Swapping residues in a nanobody against a Bacillota transcriptional regulator

The target was a winged helix-turn-helix transcriptional regulator from Bacillota, possibly a single domain of it.

Target sequence: MSGDEAGVNNGDDIRDDSDTDIEANSKKILNAISAEPKATQKRLAEATGLSTRTISREIKNLRDSGIICRIGSDRSGFWKINNCKG

Starting nanobody, numbered sequentially along the chain: QVQLVESGGGLVQAGGSLRLSCAASGNLFFVKNMGWYRQTPGSQRELVATIDRILGNFAGNTNYVDSVKGRFTISGDNAKNTVYLQMSSLKPEDTAVYYCNLVSYKLRPPRVYNYWGQGTQVTVSS

The predicted pose of the binder on its target:
Amino acid sequence: MSGDEAGVNNGDDIRDDSDTDIEANSKKILNAISAEPKATQKRLAEATGLSTRTISREIKNLRDSGIICRIGSDRSGFWKINNCKG
Amino acid sequence: QVQLVESGGGLVQAGGSLRLSCAASGNLFFVKNMGWYRQTPGSQRELVATIDRILGNFAGNTNYVDSVKGRFTISGDNAKNTVYLQMSSLKPEDTAVYYCNLVSYKLRPPRVYNYWGQGTQVTVSS
Repeated sequence: MSGDEAGVNNGDDIRDDSDTDIEANSKKILNAISAEPKATQKRLAEATGLSTRTISREIKNLRDSGIICRIGSDRSGFWKINNCKG
Repeated sequence: QVQLVESGGGLVQAGGSLRLSCAASGNLFFVKNMGWYRQTPGSQRELVATIDRILGNFAGNTNYVDSVKGRFTISGDNAKNTVYLQMSSLKPEDTAVYYCNLVSYKLRPPRVYNYWGQGTQVTVSS
């Protein structure tokens, strides 16, 4: 009995979420933050060469992990790495 | 993955000194801190000392349990990714299995994870 497989050719645009890819983007972002703690997300996209969608996603993950926090506003604040109080 | 290798335990007389070492390997960029815990039979594992890391480097911020302040010093070597616990003025109540601990950030899912060494016995005779 052979399986009958209907073609699935949808627009699956999910990136490969391997630990290597995630870590590489997060390293770029963290290094950019270390160099420019006041950077906005727009500036981080420019500095890293990553898309604004990637920046927004990875910043959320970094915040949720507790690695970074934003002190103050998005426009006039700065990023702190580690020692973020919940 | 992260691996921890402890060394430096042993038998020492009260008042003596030992230095414990814990070498870390693997993906260490996202390590929050490293430290030492100790445990005696029938008790919970107790924090001894921690040292913070930022962006893959030891940051110098340290914490100690009160009972070891002034006697124990935690330090790190960035080139070797190794944390040390210098134990001085040792007392019989310092007798325990000492475990190296590493706390790492993970991004998917976003949380912290603990890694533990196998432990090294420190015995302080009176």

All structures and binding outcomes here came from computed models of the complex, not from measurements.

Variant Phe29→Leu + Phe30→Gly + Leu55→Asn had far lower predicted affinity than the parent sequence, initially the starting nanobody. The two CDR1 phenylalanines had rested against target Lys27 and Leu30, with Phe30 also covering Glu23 and Ser26. In CDR2, Leu55 had met target Leu30 and Ile81. The variant could not be placed reliably, perhaps because so much nonpolar surface went at once.

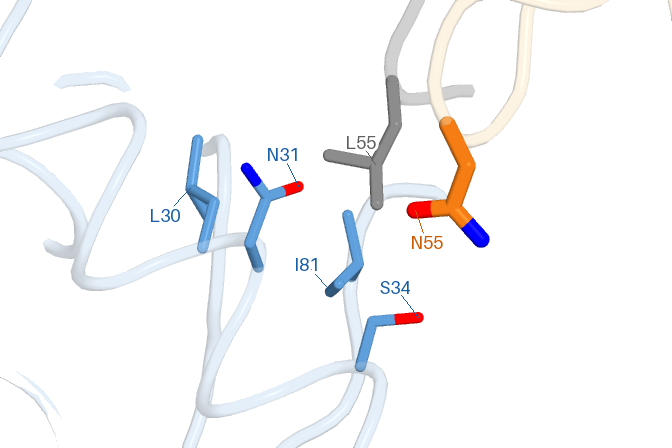
Leu55→Asn on the parent's pose near target Leu30 and Ile81, with the old side chain gray, the new one orange and target residues blue. These views use one predicted model apiece and draw its polar contacts as dashes; a bond that most other predictions lack is treated as absent in the text.

For the Phe29→Glu variant, binding to the target probably deteriorated sharply. No dependable pose emerged. Glutamate might seem a good partner for target Lys27, but the ring it replaced also lay against target Leu30, where a charge would likely be a poor substitute.

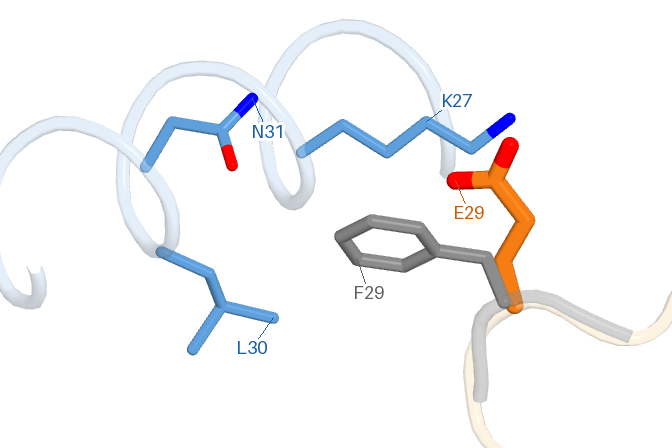
Phe29→Glu on the parent's pose, beside target Lys27, Leu30 and Asn31.

Predicted binding after Pro110→Asn was reduced. This CDR3 proline had sat against target Asp64 and Ser65. Asparagine kept the Ser65 contact and hydrogen-bonded to the Asp64 backbone, but the pose shifted. Binder Ile54 lost contact with target Asn82, and binder Arg108 lost both its salt bridge to target Glu58 and its unfavorable proximity to target Arg57. Proline's rigidity may have been worth more than the new bond.

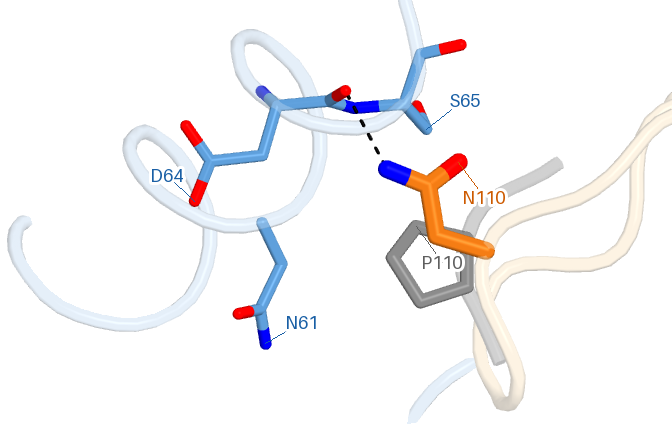
Pro110→Asn with target Asn61, Asp64 and Ser65.

Phe29→Glu + Lys32→Thr + Leu55→Val + Leu107→Lys left the nanobody a much weaker binder in the model, with no trustworthy pose. Lys32 in CDR1 had only grazed target Asn82, whereas Leu55 and the CDR3 residue Leu107 had made hydrophobic contacts, the latter with target Ile22. Glu29 had already been very costly alone, so little could be learned about the other swaps.

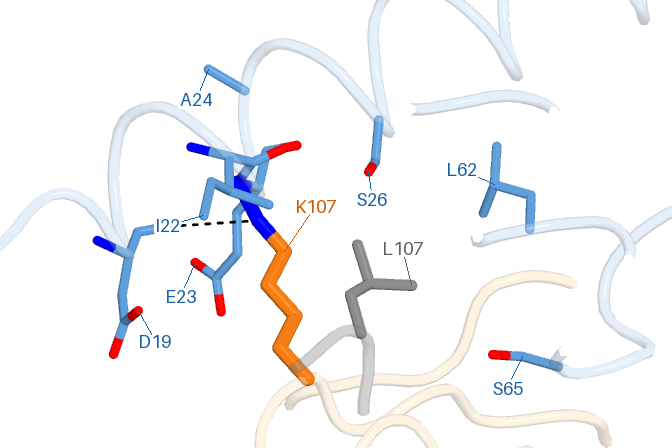
Leu107→Lys among target Asp19, Ile22, Ser26 and Leu62.

Variant Phe30→Asn had far lower modelled affinity than the parent sequence. The ring had stretched along the target helix from Glu23 to Leu30. A small polar amide presumably could not cover that surface, and the complex became uncertain.

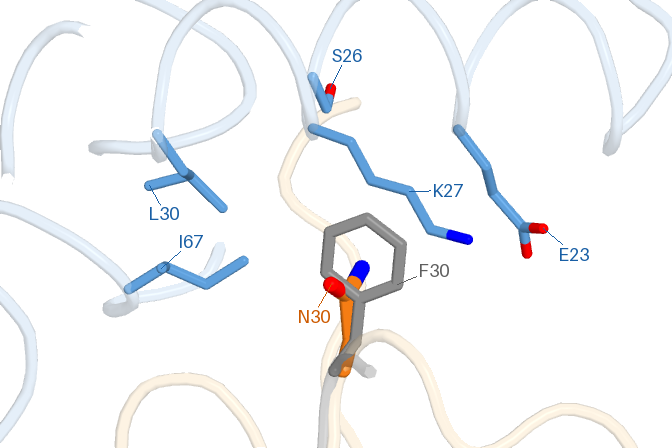
Phe30→Asn on the parent's pose, facing target Glu23, Ser26, Lys27 and Leu30.

For the Phe30→Ala variant, predicted binding also deteriorated severely, again without a settled pose. Alanine is nonpolar but has only a methyl group to offer the same helix. Together with the asparagine result, this suggested that the position needed bulk and that avoiding polarity was not enough.

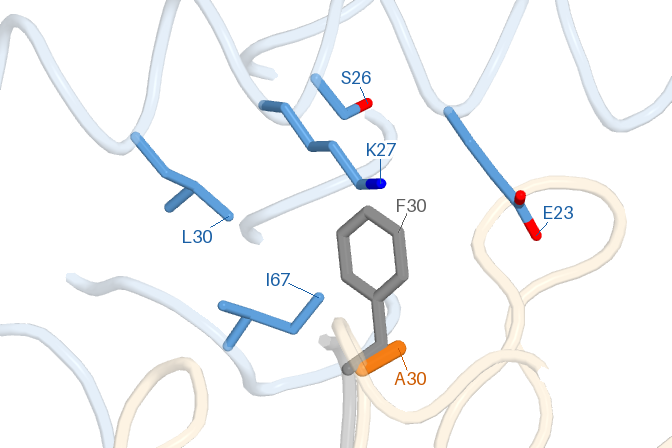
Phe30→Ala on the parent's pose, opposite target Glu23, Ser26, Lys27 and Leu30.

Binding after Phe30→Arg + Arg53→Ser + Arg108→Gly + Pro110→Asn was, tentatively, much reduced. Besides replacing the ring and the proline, this removed the CDR3 side chain that had met target Ile22 and Glu58. Arg53 in CDR2 had bonded to target Asn82 through a backbone hydrogen bond. No reliable complex was found, and the earlier results made positions 30 and 110 plausible contributors.

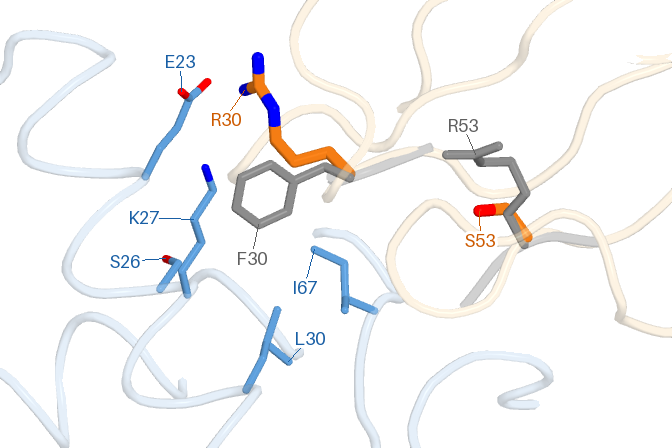
Phe30→Arg and Arg53→Ser on the parent's pose, with target Glu23, Ser26, Lys27 and Leu30.

Leu107→Tyr made the nanobody a far weaker predicted binder. Leucine had nestled against target Ile22, while the tyrosine variant had no convincing placement. A larger, stiffer side chain ending in a hydroxyl may not have fitted that spot.

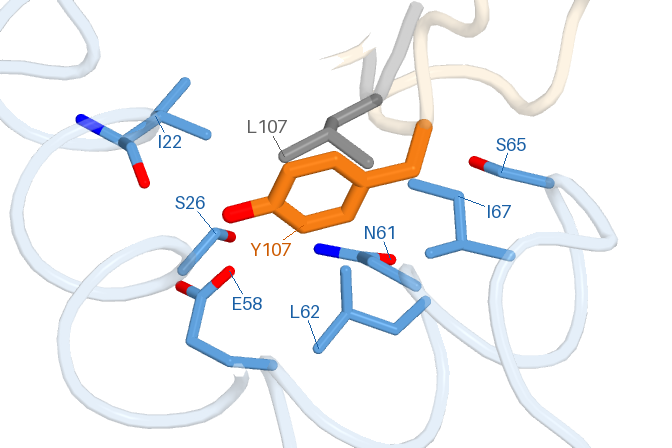
Leu107→Tyr on the parent's pose, near target Ile22, Asn61, Leu62 and Ile67.

Variant Leu107→Val + Pro110→Gly + Val112→Glu + Asn114→Asp had lower predicted affinity than the parent sequence, and its pose was doubtful. All four swaps were in CDR3. Val112 had only brushed target Ser65, and Asn114 had no consistent contact. Shortening the side chain at target Ile22 or loosening the loop with glycine could have explained the drop, but neither was tested alone.

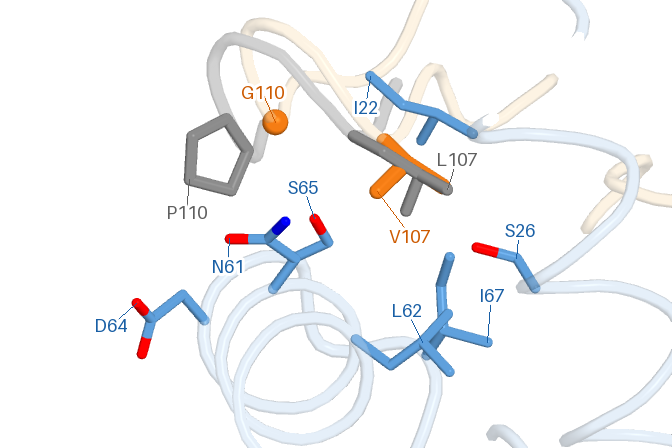
Leu107→Val and Pro110→Gly with target Ile22, Asn61, Asp64 and Ser65.

For the Arg53→Lys + Leu55→Ile + Tyr105→Phe + Lys106→Gln variant, binding probably deteriorated greatly, mild as the swaps looked. Tyr105 in CDR3 had lain over target Ser65, Gly66, Ile67 and Asn82 and hydrogen-bonded to Asn82, while Lys106 had a backbone bond to target Ser65. Losing the tyrosine hydroxyl was one possible cause, as was reshaping the side chain at position 55. With no credible pose, these could not be separated.

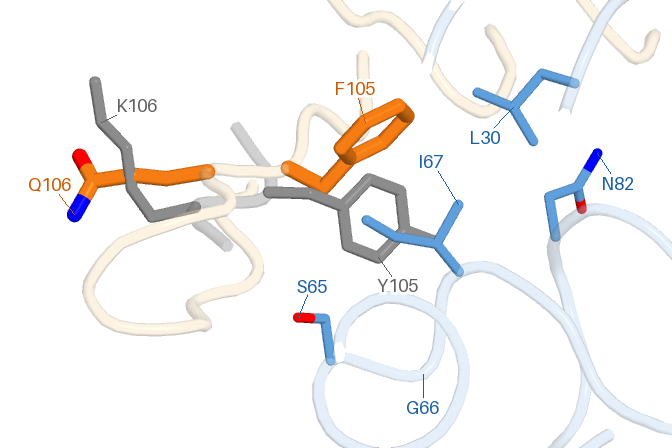
Tyr105→Phe and Lys106→Gln near target Ser65, Gly66, Ile67 and Asn82.

Predicted binding after Arg53→Val was improved, and this variant became the parent sequence. Valine kept the backbone hydrogen bond to target Asn82, so that bond did not require arginine. The pose shifted, and binder Asn27 in CDR1 lost its hydrogen bond to target Glu23. These contacts did not explain the gain, though a compact, branched residue may have steadied CDR2.

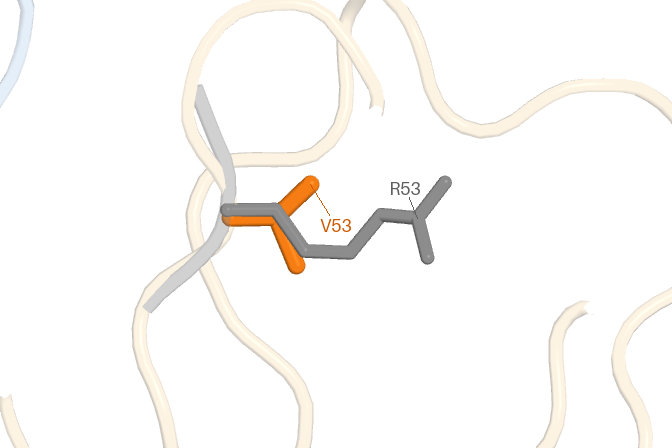
Arg53→Val with the old binder laid onto the new pose, and no target residue near enough to draw.

Asp52→Glu + Asn57→Thr + Arg111→Gly left the nanobody a stronger binder in the model, and all three were carried forward. In CDR2, Glu52 retained the aspartate's hydrogen bond to target Asn83 and added contact with target Asn82, plausibly through its extra methylene. Position 57 had no lasting target contact before or after, and position 111 in CDR3 still only skimmed target Ser65. Glu52 showed the clearest change, but was never isolated.

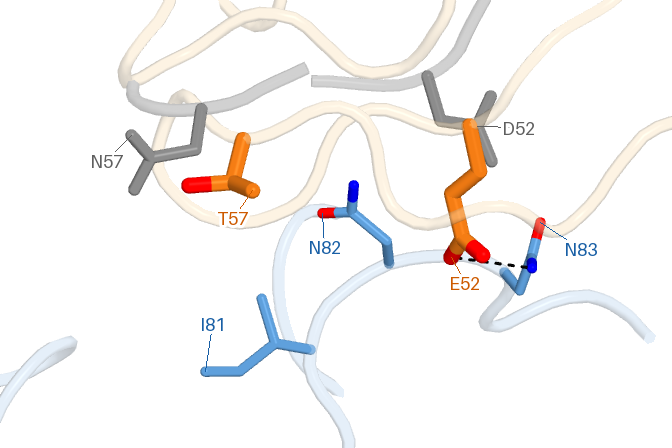
Asp52→Glu and Asn57→Thr with target Ile81, Asn82 and Asn83.

Variant Phe29→Thr had far lower predicted affinity than the updated parent sequence. Threonine still met target Lys27 but no longer reached target Leu30. As with glutamate earlier, the likely problem was losing a large nonpolar side chain over that leucine.

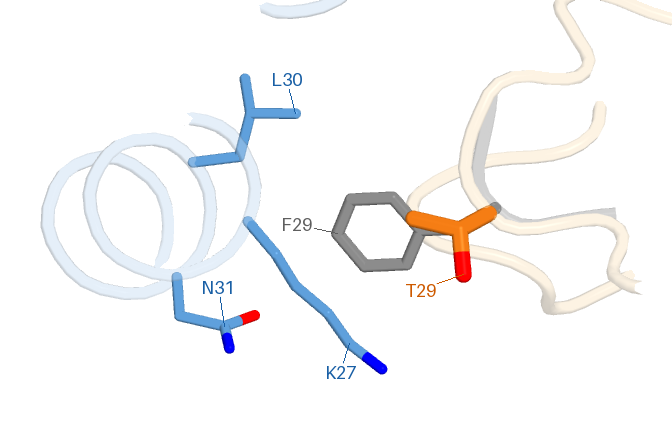
Phe29→Thr beside target Lys27, Leu30 and Asn31.

For the Lys32→His + Tyr105→Ile + Gly111→Tyr variant, modelled binding deteriorated heavily and the pose was unresolved. Binder positions 32 and 111 had been marginal, near target Asn82 and Ser65 respectively. Isoleucine could supply neither Tyr105's flat ring over target Gly66 and Ile67 nor its hydrogen bond to Asn82. That made it the main suspect, although the two new rings might also have interfered.

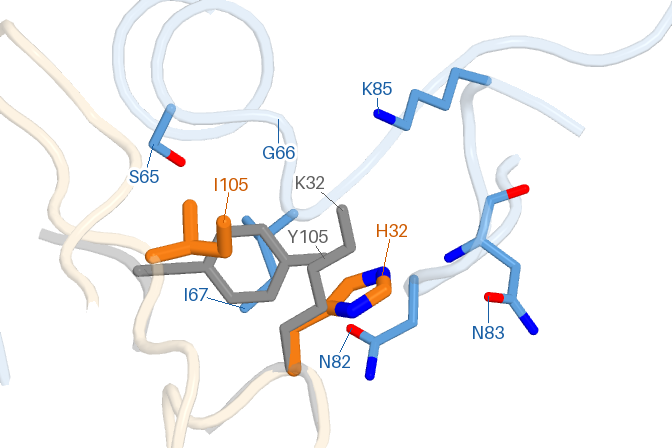
Tyr105→Ile and Lys32→His on the parent's pose, near target Gly66, Ile67, Asn82 and Asn83.

Binding after Ile54→Tyr + Lys106→Thr + Arg108→Leu + Asn114→Asp was tentatively improved, and these swaps joined the parent sequence. In CDR2, Tyr54 kept the isoleucine's contact with target Ile81 and added a hydrogen bond to target Ser34, a pairing that suits a ring with a polar tip. Arg108 had by then formed a salt bridge with target Asp19, and leucine simply leaned against that residue instead. Position 106 remained marginal at target Ser65, and position 114 had no regular contact.

Elsewhere, binder Leu107 gained a backbone hydrogen bond to target Asn61 and binder Pro110 also met Asn61, while binder Tyr105 lost contact with target Ser65. CDR3 seemed to have reseated, but no single swap could be credited.

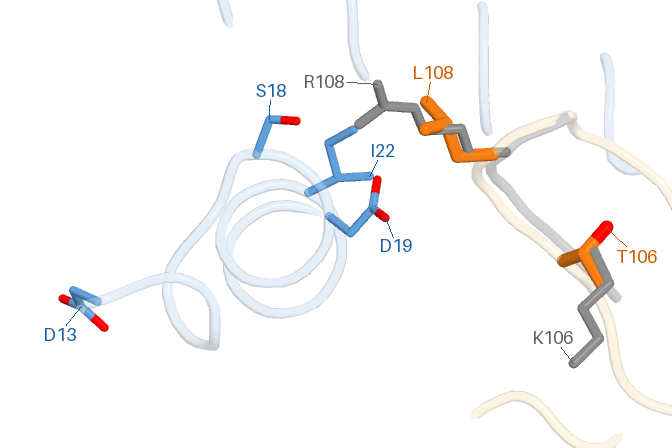
Arg108→Leu and Lys106→Thr with target Ser18, Asp19 and Ile22.

Asn27→Ser + Val53→Asn + Leu55→Gln + Tyr105→Pro made the nanobody a much weaker predicted binder that could not be docked reliably. Asn27 had scarcely met target Lys27, and Val53 had held the backbone bond to target Asn82. The likelier costs were a polar glutamine against target Leu30 and Ile81, and a proline in place of the ring and hydroxyl that had engaged target Gly66, Ile67 and Asn82.

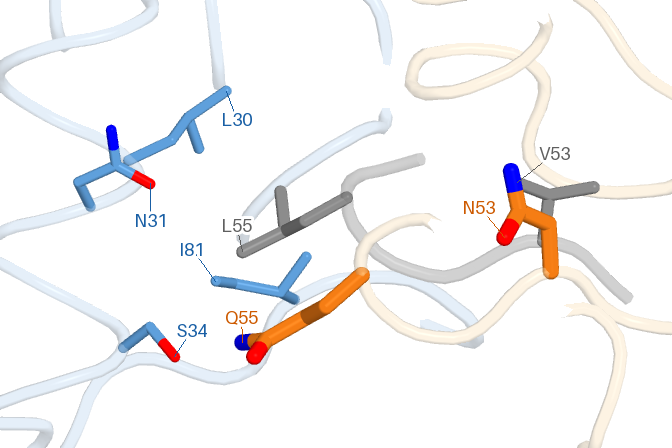
Leu55→Gln and Val53→Asn on the parent's pose, near target Leu30, Ser34 and Ile81.

Variant Phe30→Tyr + Glu52→Thr + Val53→Asn + Tyr105→Leu had far lower computed affinity than the parent sequence and no clear pose. It added a hydroxyl to the ring on the target helix and altered the three residues that had hydrogen-bonded to target Asn82 and Asn83. With so much disturbed, it did not show whether position 30 could accept tyrosine.

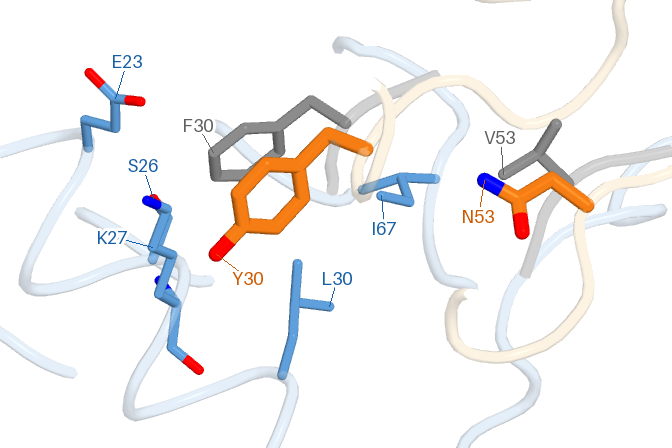
Phe30→Tyr and Val53→Asn on the parent's pose, with target Glu23, Ser26, Lys27 and Leu30.

For the Tyr54→Ile + Thr106→Lys + Gly111→Arg variant, which restored three starting residues, binding probably deteriorated. Ile54 lacked the bond to target Ser34 and only grazed target Ile81 and Asn82, while positions 106 and 111 stayed peripheral. Binder Tyr105 regained target Ser65, but binder Leu107 and Pro110 lost target Asn61, so Leu108 and Asp114 were not enough to hold those contacts. This fitted a useful role for Tyr54 without isolating it.

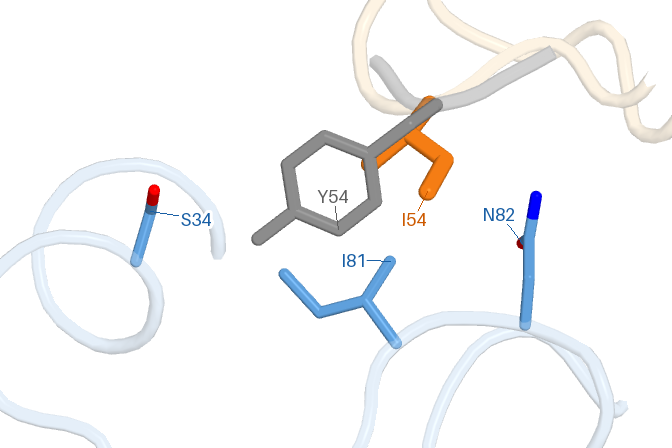
Tyr54→Ile with target Ser34, Ile81 and Asn82.

The best design overall carried Asp52→Glu + Arg53→Val + Ile54→Tyr + Asn57→Thr + Lys106→Thr + Arg108→Leu + Arg111→Gly + Asn114→Asp. It was predicted to bind far better than the starting nanobody, with a confidently modelled interface.

Final sequence: QVQLVESGGGLVQAGGSLRLSCAASGNLFFVKNMGWYRQTPGSQRELVATIEVYLGTFAGNTNYVDSVKGRFTISGDNAKNTVYLQMSSLKPEDTAVYYCNLVSYTLLPPGVYDYWGQGTQVTVSS

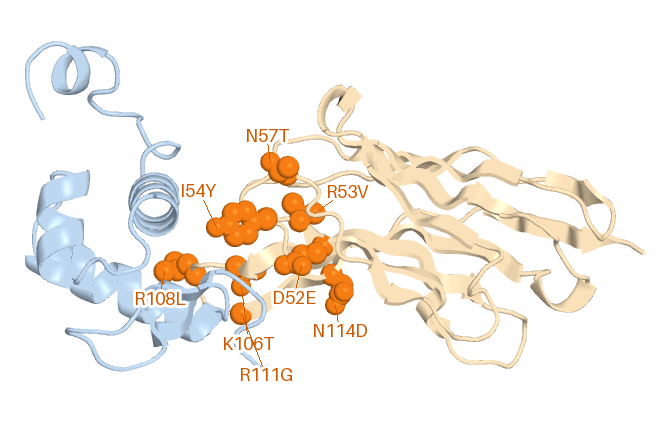
The whole final complex, with the target pale blue, the binder pale orange and side chains that differ from the start as orange spheres.

For this target, the predictions favored large nonpolar side chains against the helix running from Ile22 to Asn31. That meant binder Phe29 and Phe30 over target Lys27 and Leu30, binder Leu55 between target Leu30 and Ile81, and binder Leu107 at target Ile22. Binder Pro110 suited target Asn61, Asp64 and Ser65, probably by keeping CDR3 rigid.

Around that core, they favored binder Tyr105 over target Gly66 and Ile67 with its bond to Asn82, Tyr54 spanning target Ser34 and Ile81, Glu52 reaching target Asn83, and Val53 keeping the backbone bond to target Asn82. A salt bridge from binder position 108 appeared dispensable. The evidence for Glu52, Tyr54, Leu55, Tyr105 and Leu108 came only from combined swaps. The models argued most clearly against small or polar replacements for either CDR1 phenylalanine, tyrosine at binder position 107, and trading Pro110 for asparagine.